Designing a minibinder against a Selenomonas flavin reductase like protein

The target is a flavin reductase like domain-containing protein from an unclassified Selenomonas.

Target sequence: MDIQDFQTHPFTKFDKEWALLTAGVEGDFNSMTISWGGMGTMWNKPVVFLVVRPVRYTYEFMGRHDEITVSFYDDKYKKALGVFGSKSGRDIDKAKEAGLMPKALSAGVTYDEAKETIVCRKLFMQQLDKDSFPELALQFYNGEENPAHYLVIAEVTDIIA

Starting binder sequence: SEKEKLLEEARELAEKLEEKIKEAEEAGNPNAVKFYNSMYEILKEILAQDEIDLEKVREYLDDQHSNFFQGGSEDDQQLYGKLYVIFQDYYDLQ

All structures and binding effects described here are computed by a model, not measured.

Trial 1 applies K82T+Q88S to the starting binder's fourth helix. K82 grazes target S86, and Q88 rests against target K79. What happens when both side chains get shorter?

Result: Predicted binding is improved, and this design becomes the incumbent, the best so far. T82 and S88 keep the same partners, so the contacts do not explain the gain, and neither mutation can be credited alone.

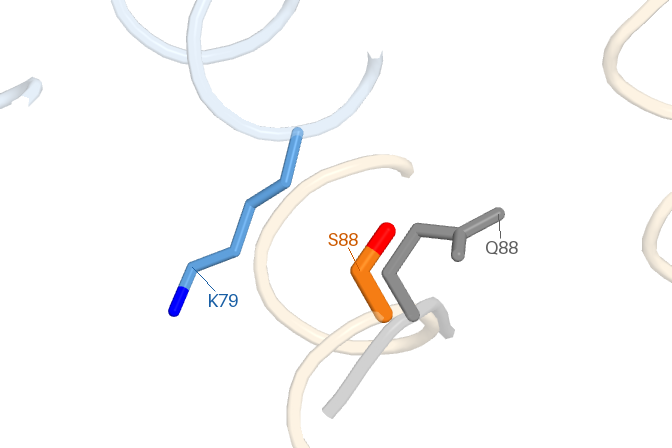
Q88S beside target K79, with the old side chain in gray, the new one in orange and target residues in blue. Dashes in these pictures mark polar contacts in a single prediction; some don't hold up in repeat predictions, and the text doesn't count them.

Trial 2 makes D62P+D63E in the third helix. D62 lies near the similarly charged target D75, while D63 forms a salt bridge with target K16. How does the pair fare?

Result: The predicted effect is negative, so the incumbent stays. P62 packs against target W18 and E63 keeps the salt bridge. Proline lacks the backbone NH that a helix uses for hydrogen bonding, which makes it the likelier culprit.

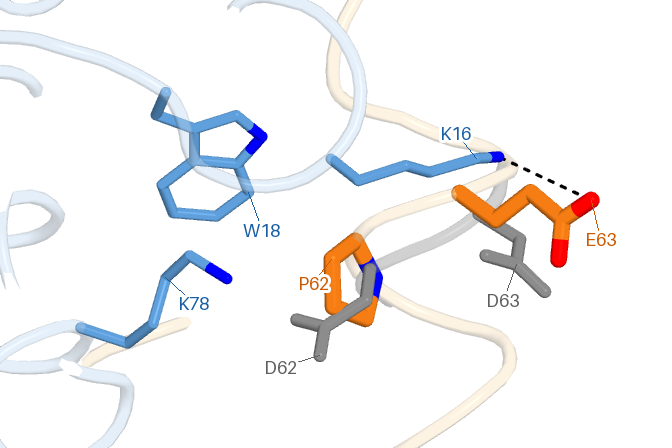
D62P+D63E with target K16, W18 and K78.

Trial 3 is Q77S, in the fourth helix. Q77 hydrogen-bonds to target R56 and to the backbone of target G85, against which it also packs. What does serine do here?

Result: The design is more likely to bind, by the model, and Q77S is carried forward. S77 keeps only the bond to target G85, while binder H65 gains contacts with target D15 and S35. A smaller side chain may let the binder settle differently, outweighing the lost contacts.

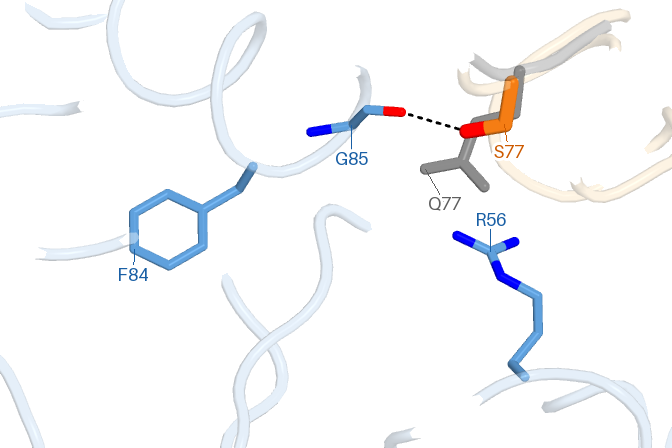
Q77S with target R56, F84 and G85.

Trial 4 combines R58E+Q70E+E74D+Y84I. Binder R58 and E74 form salt bridges with target D75 and R90, respectively. Q70, in the loop between the third and fourth helices, contacts target I34, S35, W36, V51 and H149, and Y84 lies against target W18, K78 and K79. What is the net effect?

Result: The set is predicted to destabilize the complex greatly and is dropped. E58 loses its partner, D74 switches to target R56, and I84 touches target W18 and G82. E70 loses the bond to the backbone carbonyl region of target V51. Disrupted charge pairs and an acid placed against the target's backbone are plausible causes, but they cannot be separated.

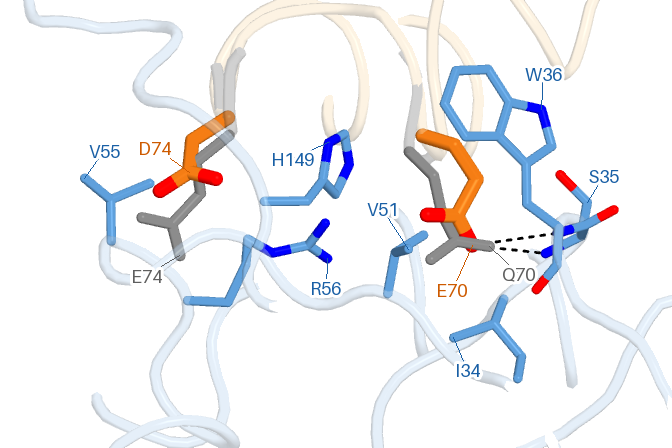
Q70E+E74D with target I34, S35, W36, V51, R56 and H149.

Trial 5 tries Q70S+Y80F. The side chain of Q70 reaches target I34 and V51, and Y80, in the fourth helix, packs against target W18. Does trimming both matter?

Result: Predicted binding is essentially unchanged, and the incumbent stands. S70 gives up target I34 and V51 but still hydrogen-bonds to target S35, W36 and H149. F80 still meets target W18. Either both changes are tolerated or their effects cancel.

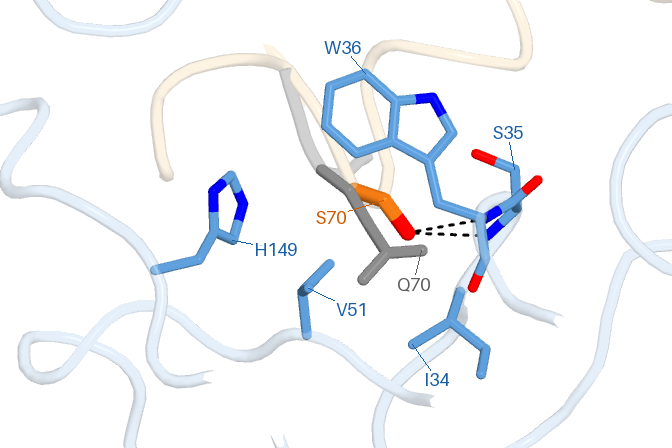
Q70S with target I34, S35, W36, V51 and H149.

Trial 6 is D63N, which removes the charge from the binder's salt bridge with target K16. How does the model respond?

Result: The predicted effect is about neutral, and the mutation is not kept. N63 hydrogen-bonds to the same lysine, suggesting that a charge is unnecessary here.

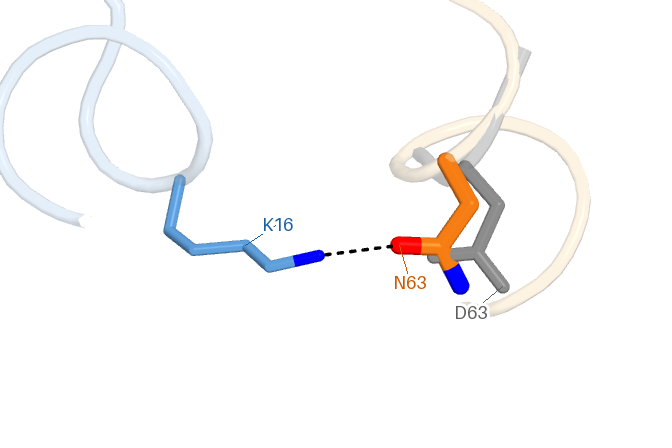
D63N with target K16.

Trial 7 brings together A27E+F35R+Y80F+Y84I. A27 and F35, in the first and second helices, have no lasting contact with the target. Both tyrosines pack against target W18, and Y84 also touches target K78 and K79. Where does this leave the design?

Result: These mutations are predicted to stabilize the complex, and all four enter the incumbent. E27 and R35 stay off the interface. F80 and I84 both meet target W18, with I84 also touching target G82, while the salt bridge from binder D63 disappears. Nonpolar side chains may suit the tryptophan, though no single mutation earns the credit. Y84I alone now seems an unlikely explanation for trial 4.

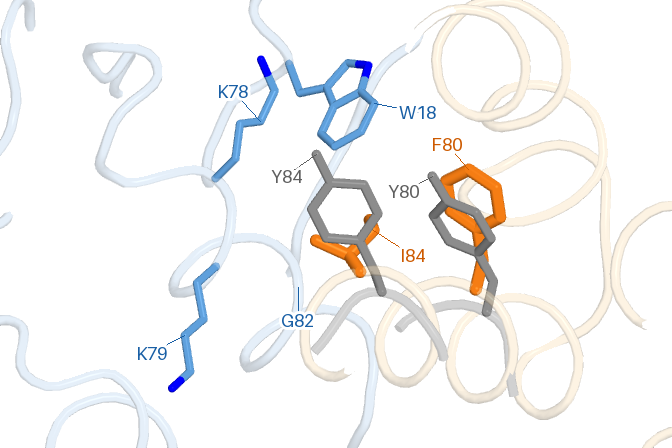
Y80F+Y84I with target W18, K78, K79 and G82.

Trial 8 tests G71S+Q78E+G81A+T82K. The backbone of loop residue G71 bonds to target R53. In the fourth helix, Q78 shares a backbone hydrogen bond with target G85 and packs against target S86 and K87, while G81 and T82 skim target G82 and S86. What follows?

Result: Predicted binding is sharply reduced, so none is kept. S71 retains its bond and touches target F140, and A81 packs against target G82. However, E78 keeps only target S86, K82 loses contact, and binder S66, Q70 and S73 lose hydrogen bonds. Adding side chains at the glycines may shift a close fit.

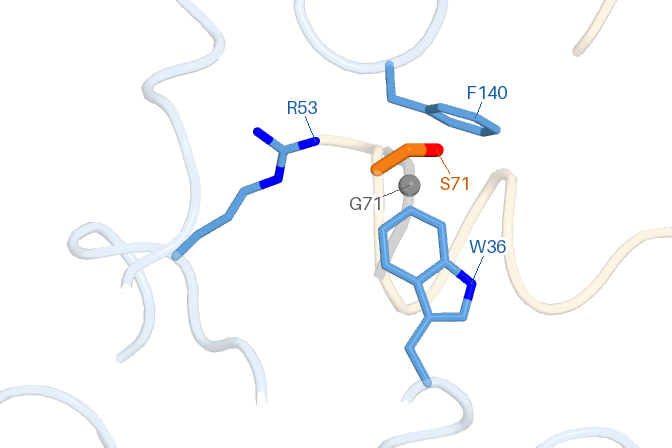
G71S with target W36, R53 and F140.

Trial 9 is N67S, at a third-helix position that only brushes target Q139 and F140. Which way does it go, if either?

Result: By the model, the binder is less likely to bind, and N67 stays. S67 brushes only target F140. So small a contact change hardly explains the loss; asparagine may help shape the neighboring loop.

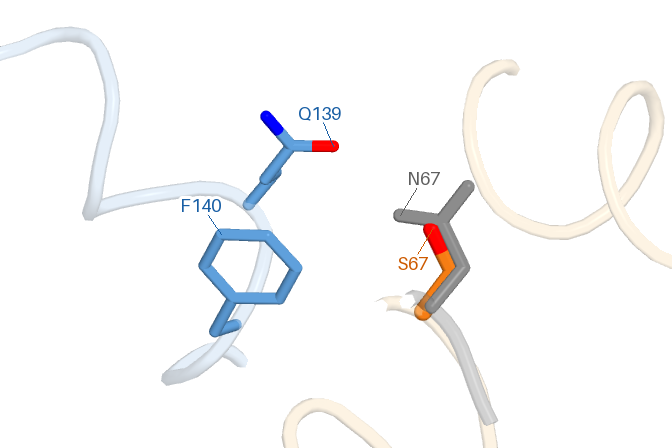
N67S with target Q139 and F140.

Trial 10 makes H65M+Q70S+G71D+Q78L. H65, in the third helix, hydrogen-bonds to target D15 and S35 and packs against target W18. Q70 and G71 hold the loop against target W36 and R53, among others, and Q78 lies along target G85, S86 and K87. How does this combination do?

Result: The predicted effect is strongly negative, and the incumbent remains. M65 makes no lasting contact, and L78 merely grazes target S86. S70 again loses reach, while D71 presses against target W36 and F140. Methionine cannot reproduce histidine's hydrogen bonds, which probably contributes, as may an acid beside aromatic rings.

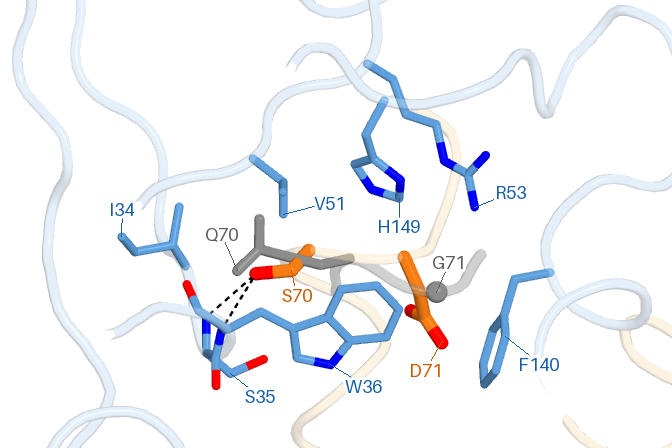
Q70S+G71D with target I34, S35, W36, V51, R53, F140 and H149.

Trial 11 introduces S66F+Q78D+G81H+S88Q. S66, in the third helix, hydrogen-bonds to target W36. Q78 runs along target G85 to K87, G81 sits near target G82, and S88 touches target K79. What does the model make of these?

Result: Binding is predicted to be much weaker, and the set is discarded. H81 gains contacts with target G82 and V83, but D78 only skims the surface and Q88 loses its partner. F66 bonds to target W36 through its backbone, and binder Q70 loses its bonds to target S35 and W36. The large rings may displace the loop.

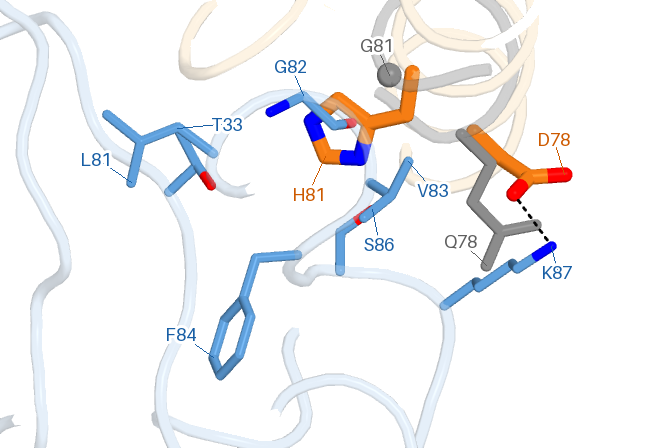
G81H+Q78D with target G82, V83, S86 and K87.

Trial 12 pairs L7I+Q70S. L7 lies in the first helix, off the interface, and Q70 spans target I34, S35, W36, V51 and H149. What happens with this pairing?

Result: Predicted binding is reduced, leaving the incumbent in place. S70 loses target I34 and V51 as before; binder F69 also loses its bond to target R56, and F80 leaves target W18. Since Q70S was tolerated in trial 5, L7I or the changed background may matter.

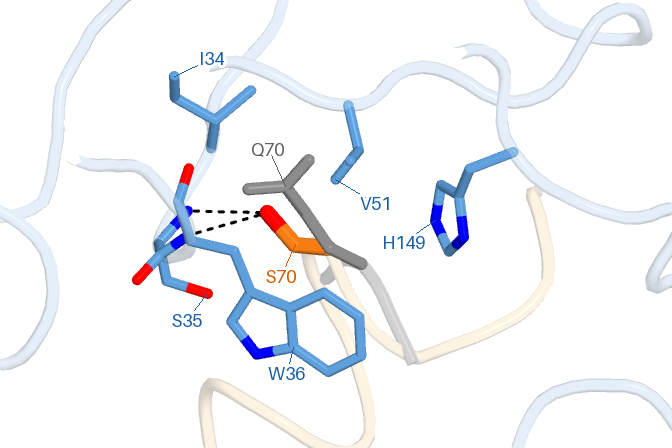
Q70S with target I34, S35, W36, V51 and H149.

Trial 13 tries F69K+Q78N. Loop residue F69 packs against target W18 and T33, and its backbone bonds to target R56. Q78 contacts target G85, S86 and K87. How do lysine and asparagine compare?

Result: The design is far less likely to bind, by the model, and is set aside. K69 abandons those partners for target G85, while N78 keeps its backbone bond but loses target K87. Losing the aromatic packing is a likely cause, although every design that replaces Q78 has also fared much worse.

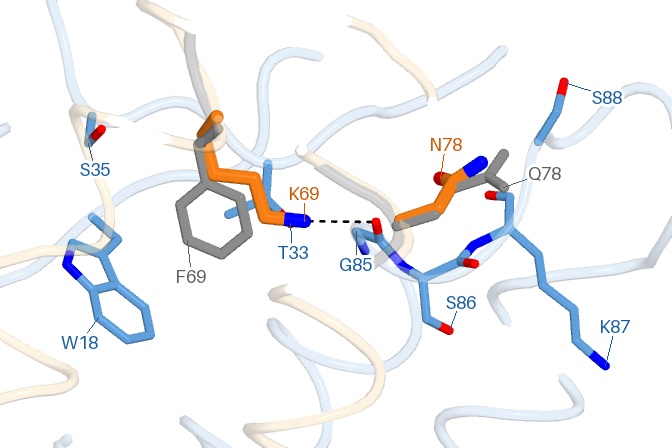
F69K+Q78N with target W18, T33, G85, S86 and K87.

Trial 14 joins N67S+Q70S, changing the light contact with target Q139 and F140 and the loop's reach to target I34 and V51. How do they behave together?

Result: The pair is predicted to destabilize the complex and is not adopted. Both serines touch less of the target, and binder H65 and S66 lose hydrogen bonds. New contacts form with target Q139 and E145, apparently without compensating. N67S was unfavorable alone, so it could account for the decline.

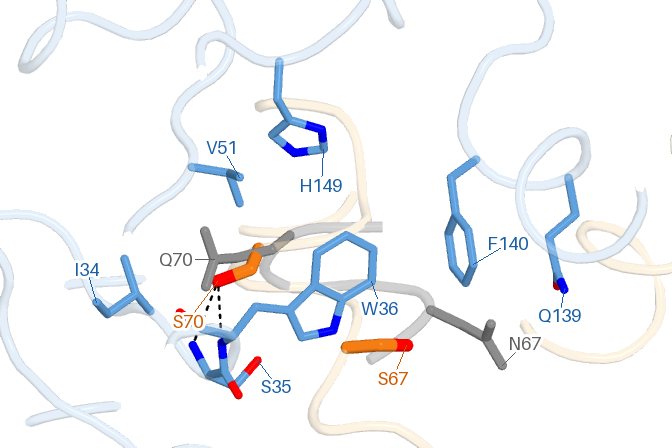
N67S+Q70S with target I34, W36, V51, Q139 and F140.

Trial 15 makes F69Y+S77D. F69 rests against target W18 and T33, and S77 bonds to the backbone of target G85. What do an added hydroxyl and an acid do?

Result: The predicted effect is negative, and the incumbent holds. Y69 keeps the packing but loses the backbone bond to target R56. D77 trades target G85 for a salt bridge with that arginine. As with Q77, reaching the arginine from this position may bring no net benefit, though the tyrosine could be responsible instead.

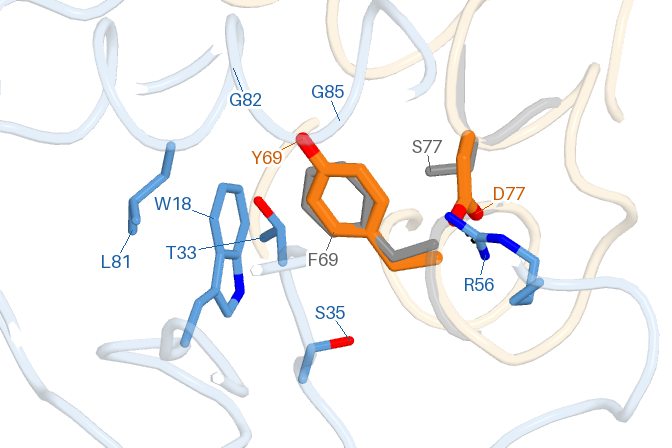
F69Y+S77D with target W18, T33, R56 and G85.

Trial 16 tests N31L+S38N in the second helix, where neither residue has a lasting target contact. Does anything change?

Result: Predicted binding is about the same, so neither is kept. N38 stays off the interface, L31 and binder R35 reach target Q139, and binder F80 loses target W18. These changes may offset each other.

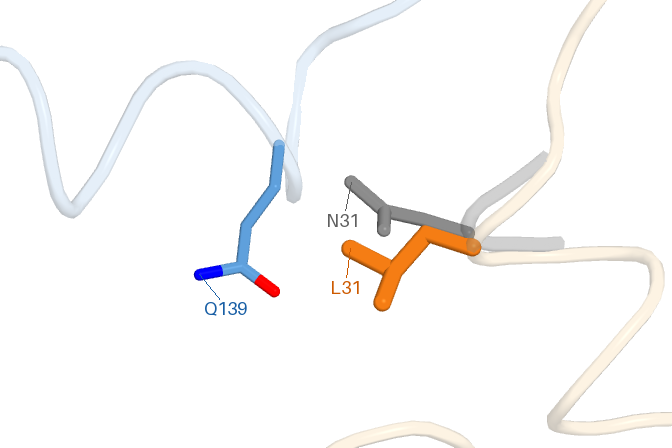
N31L with target Q139.

The best design overall comes from trial 7 and carries A27E+F35R+Q77S+Y80F+K82T+Y84I+Q88S. Its predicted binding is far better than the starting binder's, and the model is confident in its interface.

Final binder sequence: SEKEKLLEEARELAEKLEEKIKEAEEEGNPNAVKRYNSMYEILKEILAQDEIDLEKVREYLDDQHSNFFQGGSEDDSQLFGTLIVIFSDYYDLQ

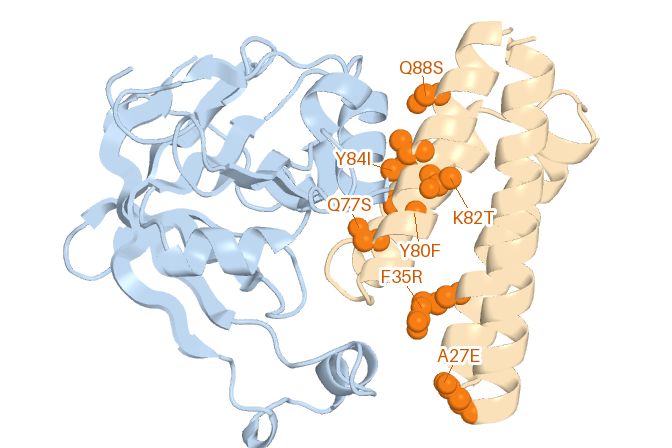
The final complex, with the target in pale blue, the binder in pale orange and side chains that differ from the start as orange spheres.

The predictions favor a binder whose loop lies closely against the target. F69 supplies an aromatic ring for target W18 and T33, Q70 supplies neutral hydrogen-bonding groups for the target backbone around W36, and G71 and G72 bond to target R53 through their own backbones. Just before the loop, the model favors polar H65 facing target D15 and S35, small S66 at target W36, and asparagine over serine at binder position 67.

In the fourth helix, the favored design has small, neutral S77 and the original Q78 beside target G85, nonpolar F80 and I84 against target W18, and short side chains at 81, 82 and 88. Binder V85 packs against target K79, G82 and V83, while binder E74 and D89 pair with target R90 and K79; V85 and D89 were never varied. The charge at binder position 63 appears dispensable.

The predictions argue against proline in the third helix, added bulk at binder positions 66, 71 and 81, acids at 70, 71 and 77, and replacing H65, F69 or Q78. These warnings are tentative because they come from combined mutations. New contacts alone do not ensure better predicted binding, and the model tends to favor designs that preserve the hydrogen bonds around the loop.